# Minibinder swaps against heme-binding protein from Paenibacillus montanisoli

The target is heme-binding protein from Paenibacillus montanisoli.

Target sequence: MSLTLAKHLLAASVHKAVLMGLRCDIAIADEGGNMVAFYRMDQARAGDIEVSQNKAWSSVALKMPTSVIAQMAQPGGDAYGINTTNNGRVVILGGGIPLRSRNKVIGGVGVSGGTSAQDAEVADAAVQAFHYLASHAT

Starting binder sequence: MRLVYIEGYGFDPFNEDPDEGIIFDRTGRMHLLPRAEFRERVRAAGLDPDEVERAVEEERRALA

Computed backbone of the complex, before any changes:
């Protein structure tokens, strides 16, 4: 994950959020779950800052969308209670998506500002931009 | 960070190649285009490609 690539992904998610009438916090992480870039839209809630960053981190650390983590974390699920681990850093809300290259997680995007479904849509715009750019890099 | 938005279209200021342009359309899809094709797409959207390119350049300079 380069800063240049992360900036393009942020642009995609910010544009999608604008189209949806949302004010989001948007985070891009590398393959180690470290923040590469972060963008807080004007009027985005301060409470969504850490949530967006932890969604990006969670998707990288667990190698799956945070919506999938949330499903697994339901009572009786194999990941029930996972949100209490890592000092509460694991987010069980949609809006975090890992970025894959050649079936390897190389980063993640995290979005917070709408409903979990809306956050996932905004994050998906970054995922689509990532795959679009990868297909045009050859 | 400030992105360029005009009438529901997004324009990425982070593209460093002067022979290409990036447009986000009103459905949220990214298009990486050769400059001539980028300018035609901007025109087809009802926008002035010279004004768009000036706004993108201004934002890119502010980010440098």
């Amino acid at each position: 994950m380069s800063l240049t690539l992360a900036k393009h992904l942020l642009a995609a998610s910010v544009h999608k959020a604008v189209l949806m009438g949302l004010r989001c916090d948007i985070a891009i992480a590398d393959e180690g779950g470290n923040m590469v870039a972060f963008y807080r839209m004007d009027q985005a809630r301060a409470g969504d800052i850490e949530v967006s960053q932890n969604k990006a981190w969670s998707s990288v650390a667990l190698k799956m969308p945070t919506s999938v983590i949330a499903q697994m974390a339901q009572p009786g699920g194999d990941a029930y209670g996972i949100n209490t681990t890592n000092n509460g850093r694991v987010v069980i809300l949609g809006g975090g998506i890992p970025l894959r290259s050649r079936n390897k997680v190389i980063g993640g995007v995290g979005v917070s500002g709408g409903t979990s479904a809306q956050d996932a849509e905004v994050a998906d715009a970054a995922v689509q931009a990532f795959h679009y750019l990868a297909s045009h890099a050859t | 960070m400030r992105l360029v938005y005009i009438e529901g279209y997004g324009f990425d200021p982070f593209n460093e190649d002067p022979d290409e342009g990036i447009i986000f359309d009103r459905t949220g899809r990214m298009h990486l285009l050769p400059r001539a094709e980028f300018r035609e797409r901007v025109r087809a959207a009802g926008l002035d490609p010279d004004e768009v390119e000036r706004a993108v350049e201004e934002e890119r300079r502010a980010l440098a």

All structures and binding effects described here are computed, and none has been measured.

## 1. Y5R and D12F

Swapping Y5R and D12F into the starting binder lowers predicted affinity, so the parent sequence stays as it is. In the parent, Y5 on the first strand lies against target H15 and V18, and D12 on the second hydrogen-bonds to target H8. The variant cannot be placed reliably, so its contacts are unknown. Either a charge near the nonpolar V18 or a bulky ring near H8 could be responsible.

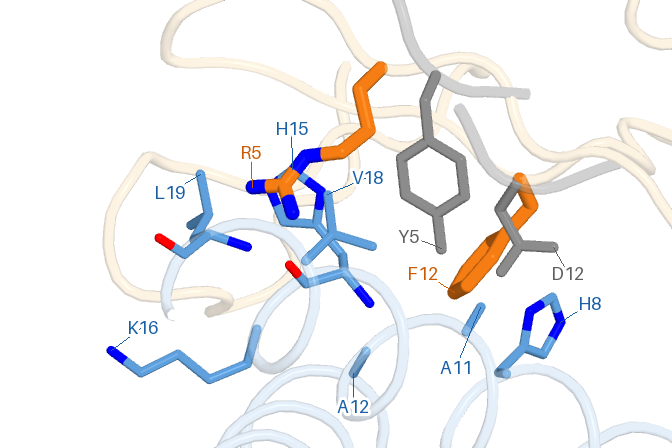
Y5R and D12F overlaid on the parent's pose, with old side chains gray, new ones orange and target residues, including H8, H15 and V18, blue. The close-ups each come from a single predicted structure, whose polar contacts are dashed; the discussion ignores those that don't recur across predictions.

## 2. Y5M and I23M

With Y5M and I23M the modelled interface improves, and both swaps are carried forward. Binder M5 keeps tyrosine's contacts with target H15 and V18, and its flexible, nonpolar chain may fit that helix better. Position 23, on the third strand, makes no lasting target contact before or after. A backbone hydrogen bond to target H15 also shifts from binder D25 to G8. Neither swap can be credited separately.

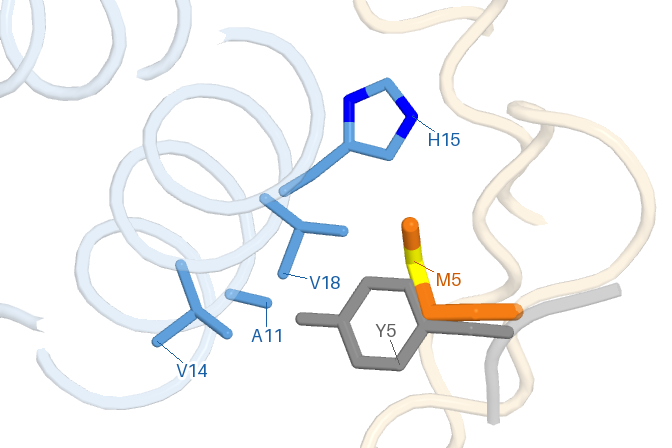
Y5M beside target A11, V14, H15 and V18.

## 3. M30I

M30I is computed to be unfavorable and is dropped. On the binder's fourth strand, methionine and isoleucine both rest against target A129, Y132 and L133, so the contacts do not explain the loss. A shorter, branched side chain may follow this surface less closely.

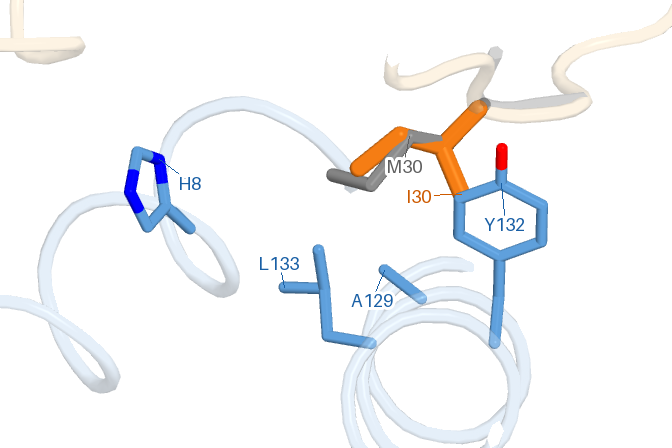
M30I with target H8, A129, Y132 and L133.

## 4. L3F

L3F leaves predicted affinity about the same, and the parent sequence keeps leucine. Binder L3, in the N-terminal loop, touches target A11, V14 and H15. Phenylalanine retains A11 and V14 but trades H15 for Y39, apparently an even exchange.

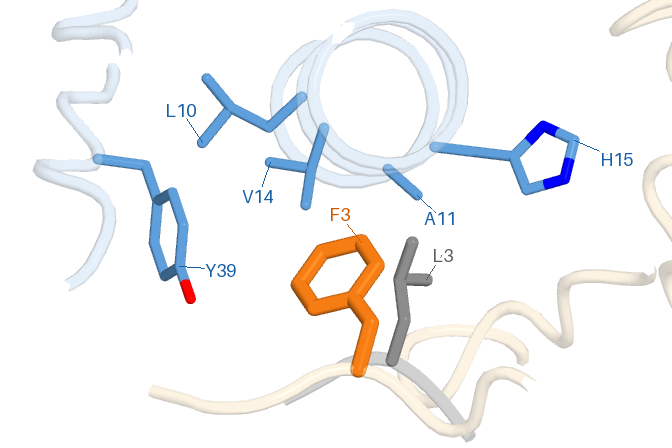
L3F among target L10, A11, V14, H15 and Y39.

## 5. L3V

The L3V swap is computed to be roughly neutral and is not adopted. The smaller valine still reaches target A11 and V14 but gives up H15. In this parent sequence, binder position 3 seems to accept nonpolar side chains of quite different sizes.

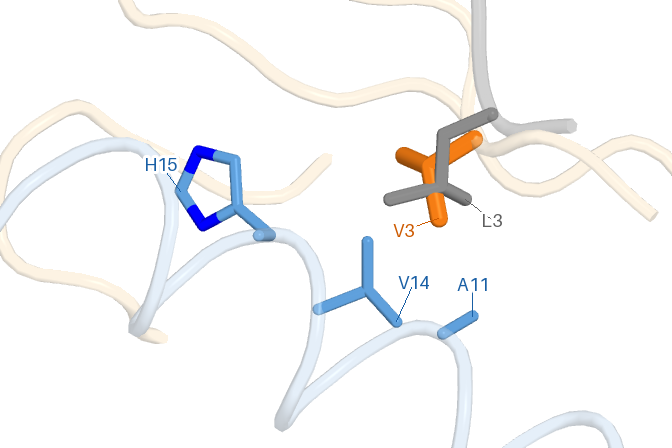
L3V next to target A11, V14 and H15.

## 6. R2L

Predicted affinity rises sharply with R2L, which joins the parent sequence. Binder R2 only grazes target Y39, whereas leucine settles against both L10 and Y39. An aliphatic side chain probably suits this nonpolar and aromatic patch better than a charged one. The gain comes despite losses nearby: binder M1 gives up its packing and backbone hydrogen bond with Y39, and binder L3 leaves target A11.

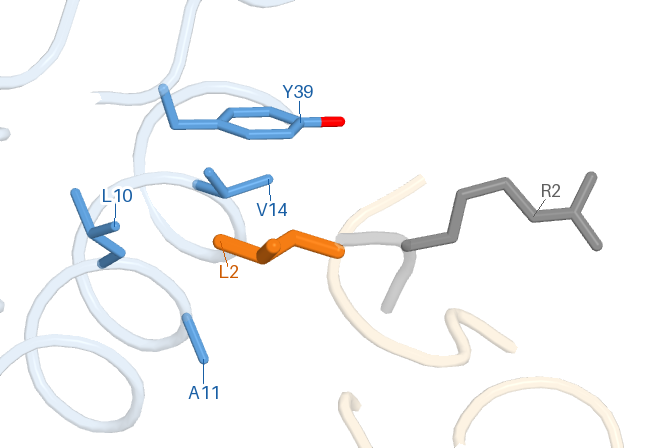
R2L with target L10, A11, V14 and Y39.

## 7. L3F alongside L2

When L3F is made in the new parent sequence, the modelled interface deteriorates greatly, and leucine stays. Phenylalanine keeps target V14 and H15 and adds A11, so lost contacts are not the explanation. The same swap is neutral in design 4, which suggests that once binder L2 is seated, the loop has less freedom to accommodate a ring.

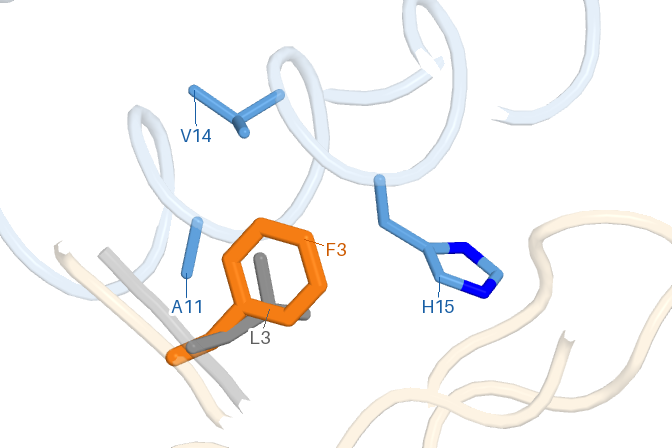
L3F facing target A11, V14 and H15.

## 8. D12S

D12S is computed to be favorable and is carried forward. The aspartate's hydrogen bond to target H8 disappears, and serine only brushes target A11. New packing appears elsewhere: binder F14 on target A11, binder E16 on target T4, and binder M30 on target H8. A small, neutral residue may let the surrounding side chains sit closer, outweighing the lost bond.

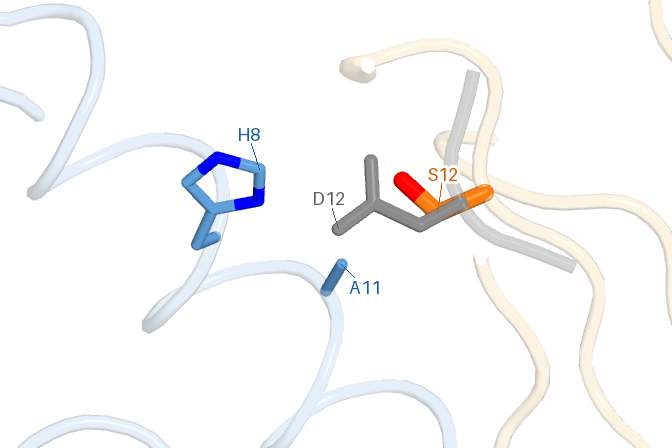
D12S near target H8 and A11.

## 9. F24G

F24G causes a steep fall in predicted affinity and is discarded. From the binder's third strand, F24 covers target A11, A12 and H15, where the short alanines plausibly leave room for a ring. The glycine variant has no dependable placement, as might be expected if removing the side chain removes an anchor.

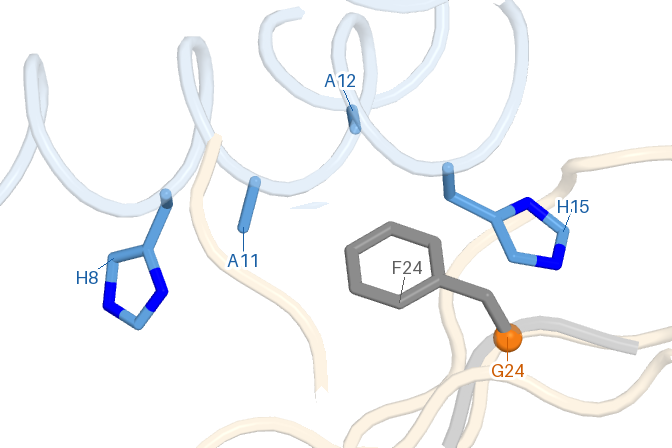
F24G superimposed on the parent's pose, with target H8, A11, A12 and H15.

## 10. L2R and H31F

The modelled interface deteriorates with L2R and H31F, and neither is kept. Binder R2 forms a salt bridge with target D42 in place of leucine's packing against L10 and Y39, while binder M1 moves onto target L10, A11 and Y39. Position 31, on the fourth strand, only skims target Y132 with either residue. Given design 6, losing leucine is the likelier cause, with the salt bridge apparently failing to compensate.

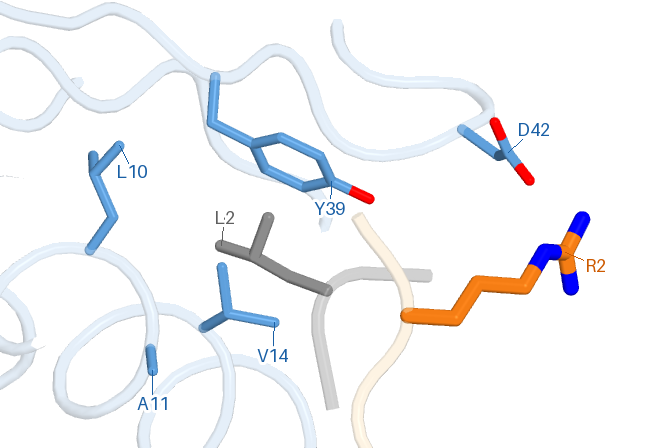
L2R with target L10, Y39, D42 and nearby residues.

## 11. F24Y and M30A

Together, F24Y and M30A are computed to be strongly unfavorable, leaving the parent sequence unchanged. In the parent, F24 meets target A11, A12 and H15, and M30 spans target H8, A129, Y132 and L133. How the variant sits is uncertain. Tyrosine may bring a hydroxyl into a largely nonpolar contact, and alanine lacks methionine's reach, but the two effects cannot be separated.

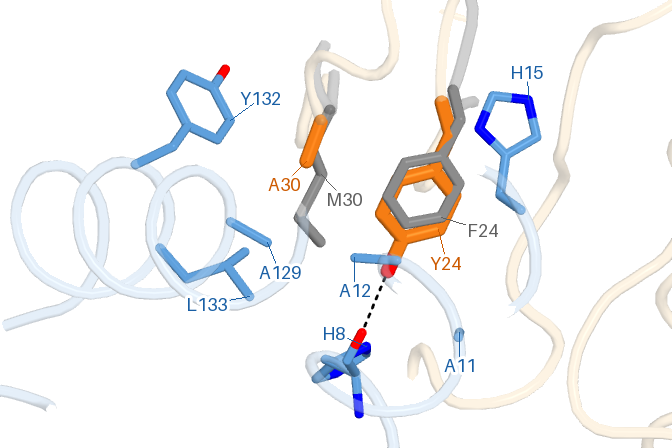
F24Y and M30A with target residues including A11, A12, H15, Y132 and L133.

## 12. L2Q and G28T

L2Q with G28T lowers predicted affinity, and both are dropped. Binder Q2 makes only glancing contact with target Y39 and D42, and binder M1 again occupies target L10, A11 and Y39. On the fourth strand, T28 gains packing against target H15 and K16, where glycine hardly reaches H15. Any benefit there seems too small to offset a polar residue at position 2.

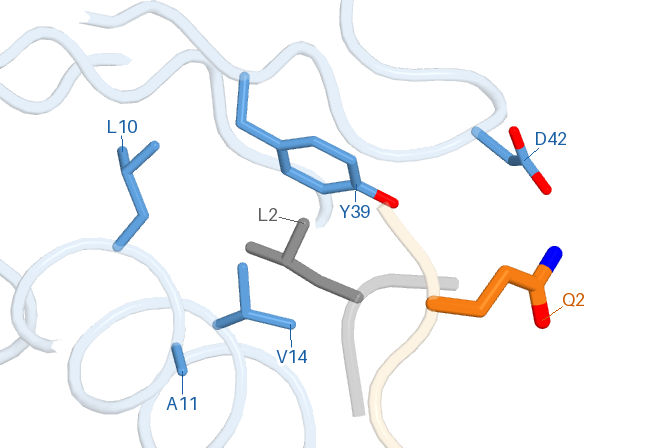
L2Q beside target L10, A11, V14, Y39 and D42.

## 13. E16G

With E16G alone, the modelled interface deteriorates severely, so glutamate remains. This binder loop residue both hydrogen-bonds to target T4 and lies against it. Glycine holds no stable contact, and binder F14 also loses target A11. The glutamate may therefore steady the loop as well as supply a polar contact.

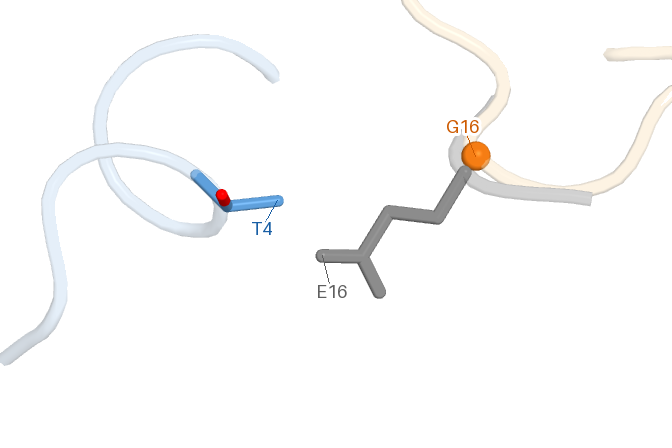
E16G and target T4.

## 14. F14G and R26A

Predicted affinity falls a long way with F14G and R26A, and neither is retained. Both are binder loop positions: F14 leans on target K7 and A11, while R26 scarcely reaches target L19. No trustworthy arrangement emerges for the variant. Loss of the ring, which can pack along lysine's hydrocarbon stem, is the more plausible cause, though R26A may contribute.

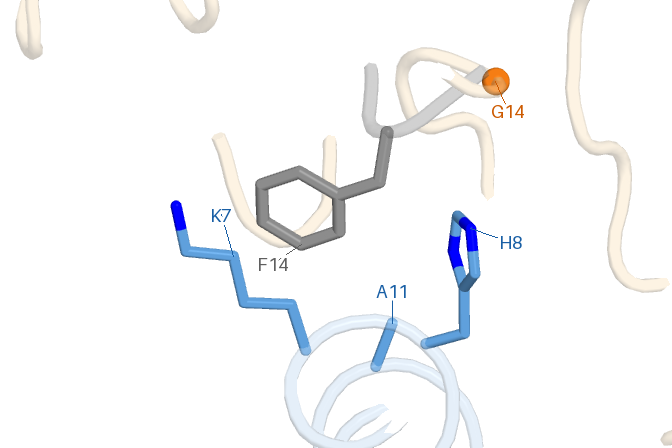
F14G with target K7, H8 and A11.

## 15. F24I and L32Q

The pair F24I and L32Q is computed to be highly unfavorable and is set aside. In the parent sequence, F24 covers target A11, A12 and H15, while L32 on the fourth strand contacts target Y132 and H136 and makes a backbone hydrogen bond to Y132. The variant's contacts cannot be assigned with confidence. Isoleucine lacks the flat ring and glutamine is polar, so either could disrupt packing.

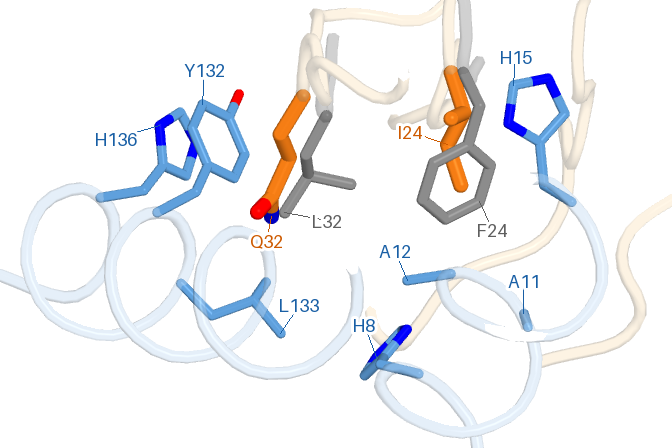
F24I and L32Q overlaid on the parent's pose, with target residues including A11, A12, H15, Y132 and H136.

## 16. L2R and E16H

Combining L2R with E16H sharply lowers predicted affinity, and the parent sequence stands. Binder R2 again exchanges target L10 and Y39 for a salt bridge with D42, and binder L3 regains target A11. Binder H16 loses glutamate's hold on target T4. The drop is larger than in design 10, consistent with an added cost at position 16.

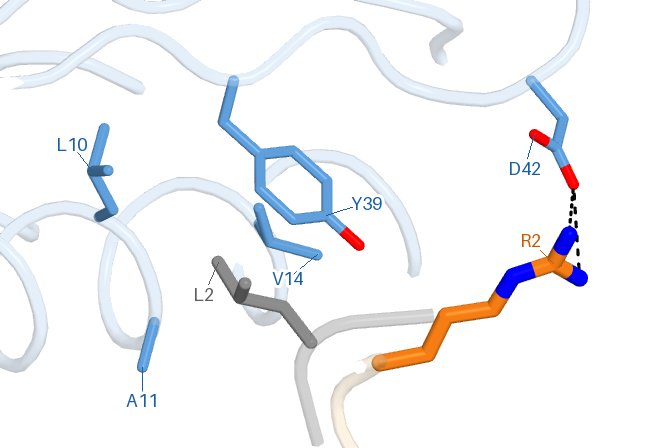
L2R among target L10, A11, V14, Y39 and D42.

## 17. D25L and M30R

Under D25L and M30R the modelled interface deteriorates markedly, so neither is adopted. Binder D25, on the third strand, has only marginal contact with target H15, whereas M30 lies across target H8, A129, Y132 and L133. The variant's position on the target is unresolved. Arginine's charge probably suits that mostly nonpolar patch poorly, but an effect of D25L cannot be excluded.

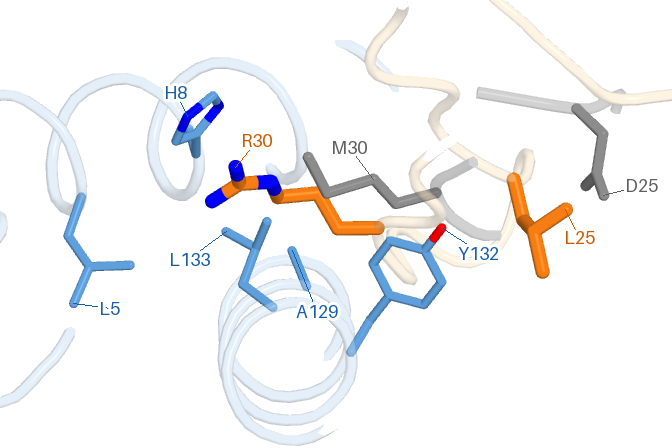
M30R and D25L superimposed on the parent's pose, with target L5, H8, A129, Y132 and L133.

## 18. L2Q and F14Y

L2Q plus F14Y is computed to be very unfavorable and is not kept. Binder Q2 lets go of target L10 and Y39, and binder M1 takes up Y39. Binder Y14 keeps target K7 but loses A11. The loss exceeds that in design 12, which also contains L2Q, hinting that the added hydroxyl is costly, although F14Y is never tested alone.

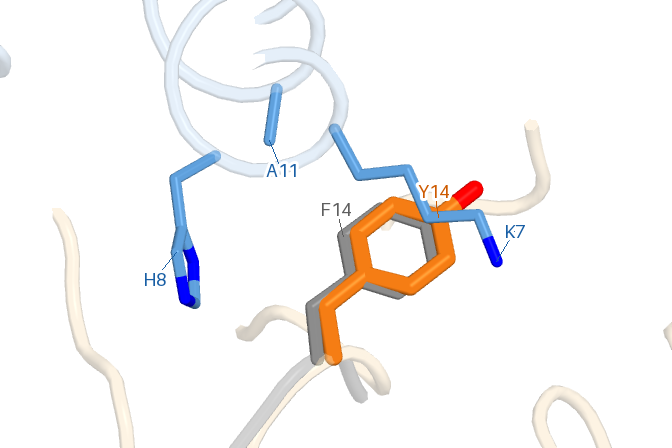
F14Y beside target K7, H8 and A11.

## Final design and what the target wants

The best sequence is design 8, which carries Y5M, I23M, R2L and D12S. Its interface is modelled with confidence, and its predicted affinity is far above that of the start.

Final binder sequence: MLLVMIEGYGFSPFNEDPDEGIMFDRTGRMHLLPRAEFRERVRAAGLDPDEVERAVEEERRALA

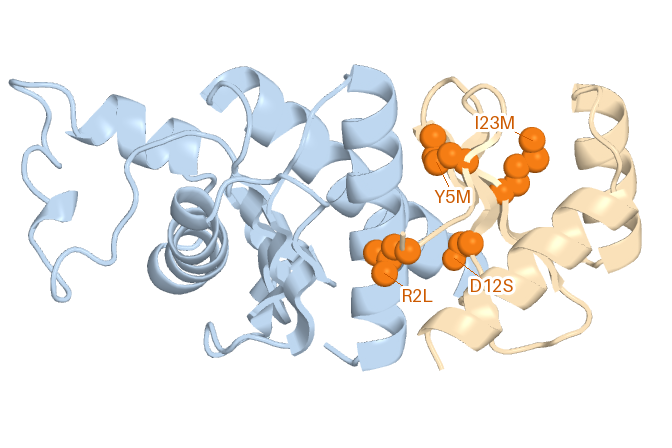
The final complex, with the target pale blue, the binder pale orange and side chains that differ from the start as orange spheres.

The predictions favor broad nonpolar coverage of the target's helices. At the binder's N-terminus, that means leucine at position 2 against target L10 and Y39, leucine at 3 against V14 and H15, and methionine at 5 against H15 and V18, though M5 is only assessed together with M23. Binder F14 covers target K7 and A11, and binder F24 covers A11, A12 and H15. Around target Y132, methionine is favored over isoleucine at position 30, with binder L32 packing alongside. The evidence for F14 and L32 comes from paired swaps.

Among polar residues, the predictions favor glutamate at binder position 16, which hydrogen-bonds to target T4, and serine over aspartate at 12. Backbone hydrogen bonds link binder G8 to target H15 and binder L32 to target Y132.

They disfavor charged or polar residues at binder position 2, phenylalanine at 3 once L2 is present, and the tested replacements of F14, E16, F24 and M30. An added salt bridge or packing contact does not by itself ensure a rise in predicted affinity.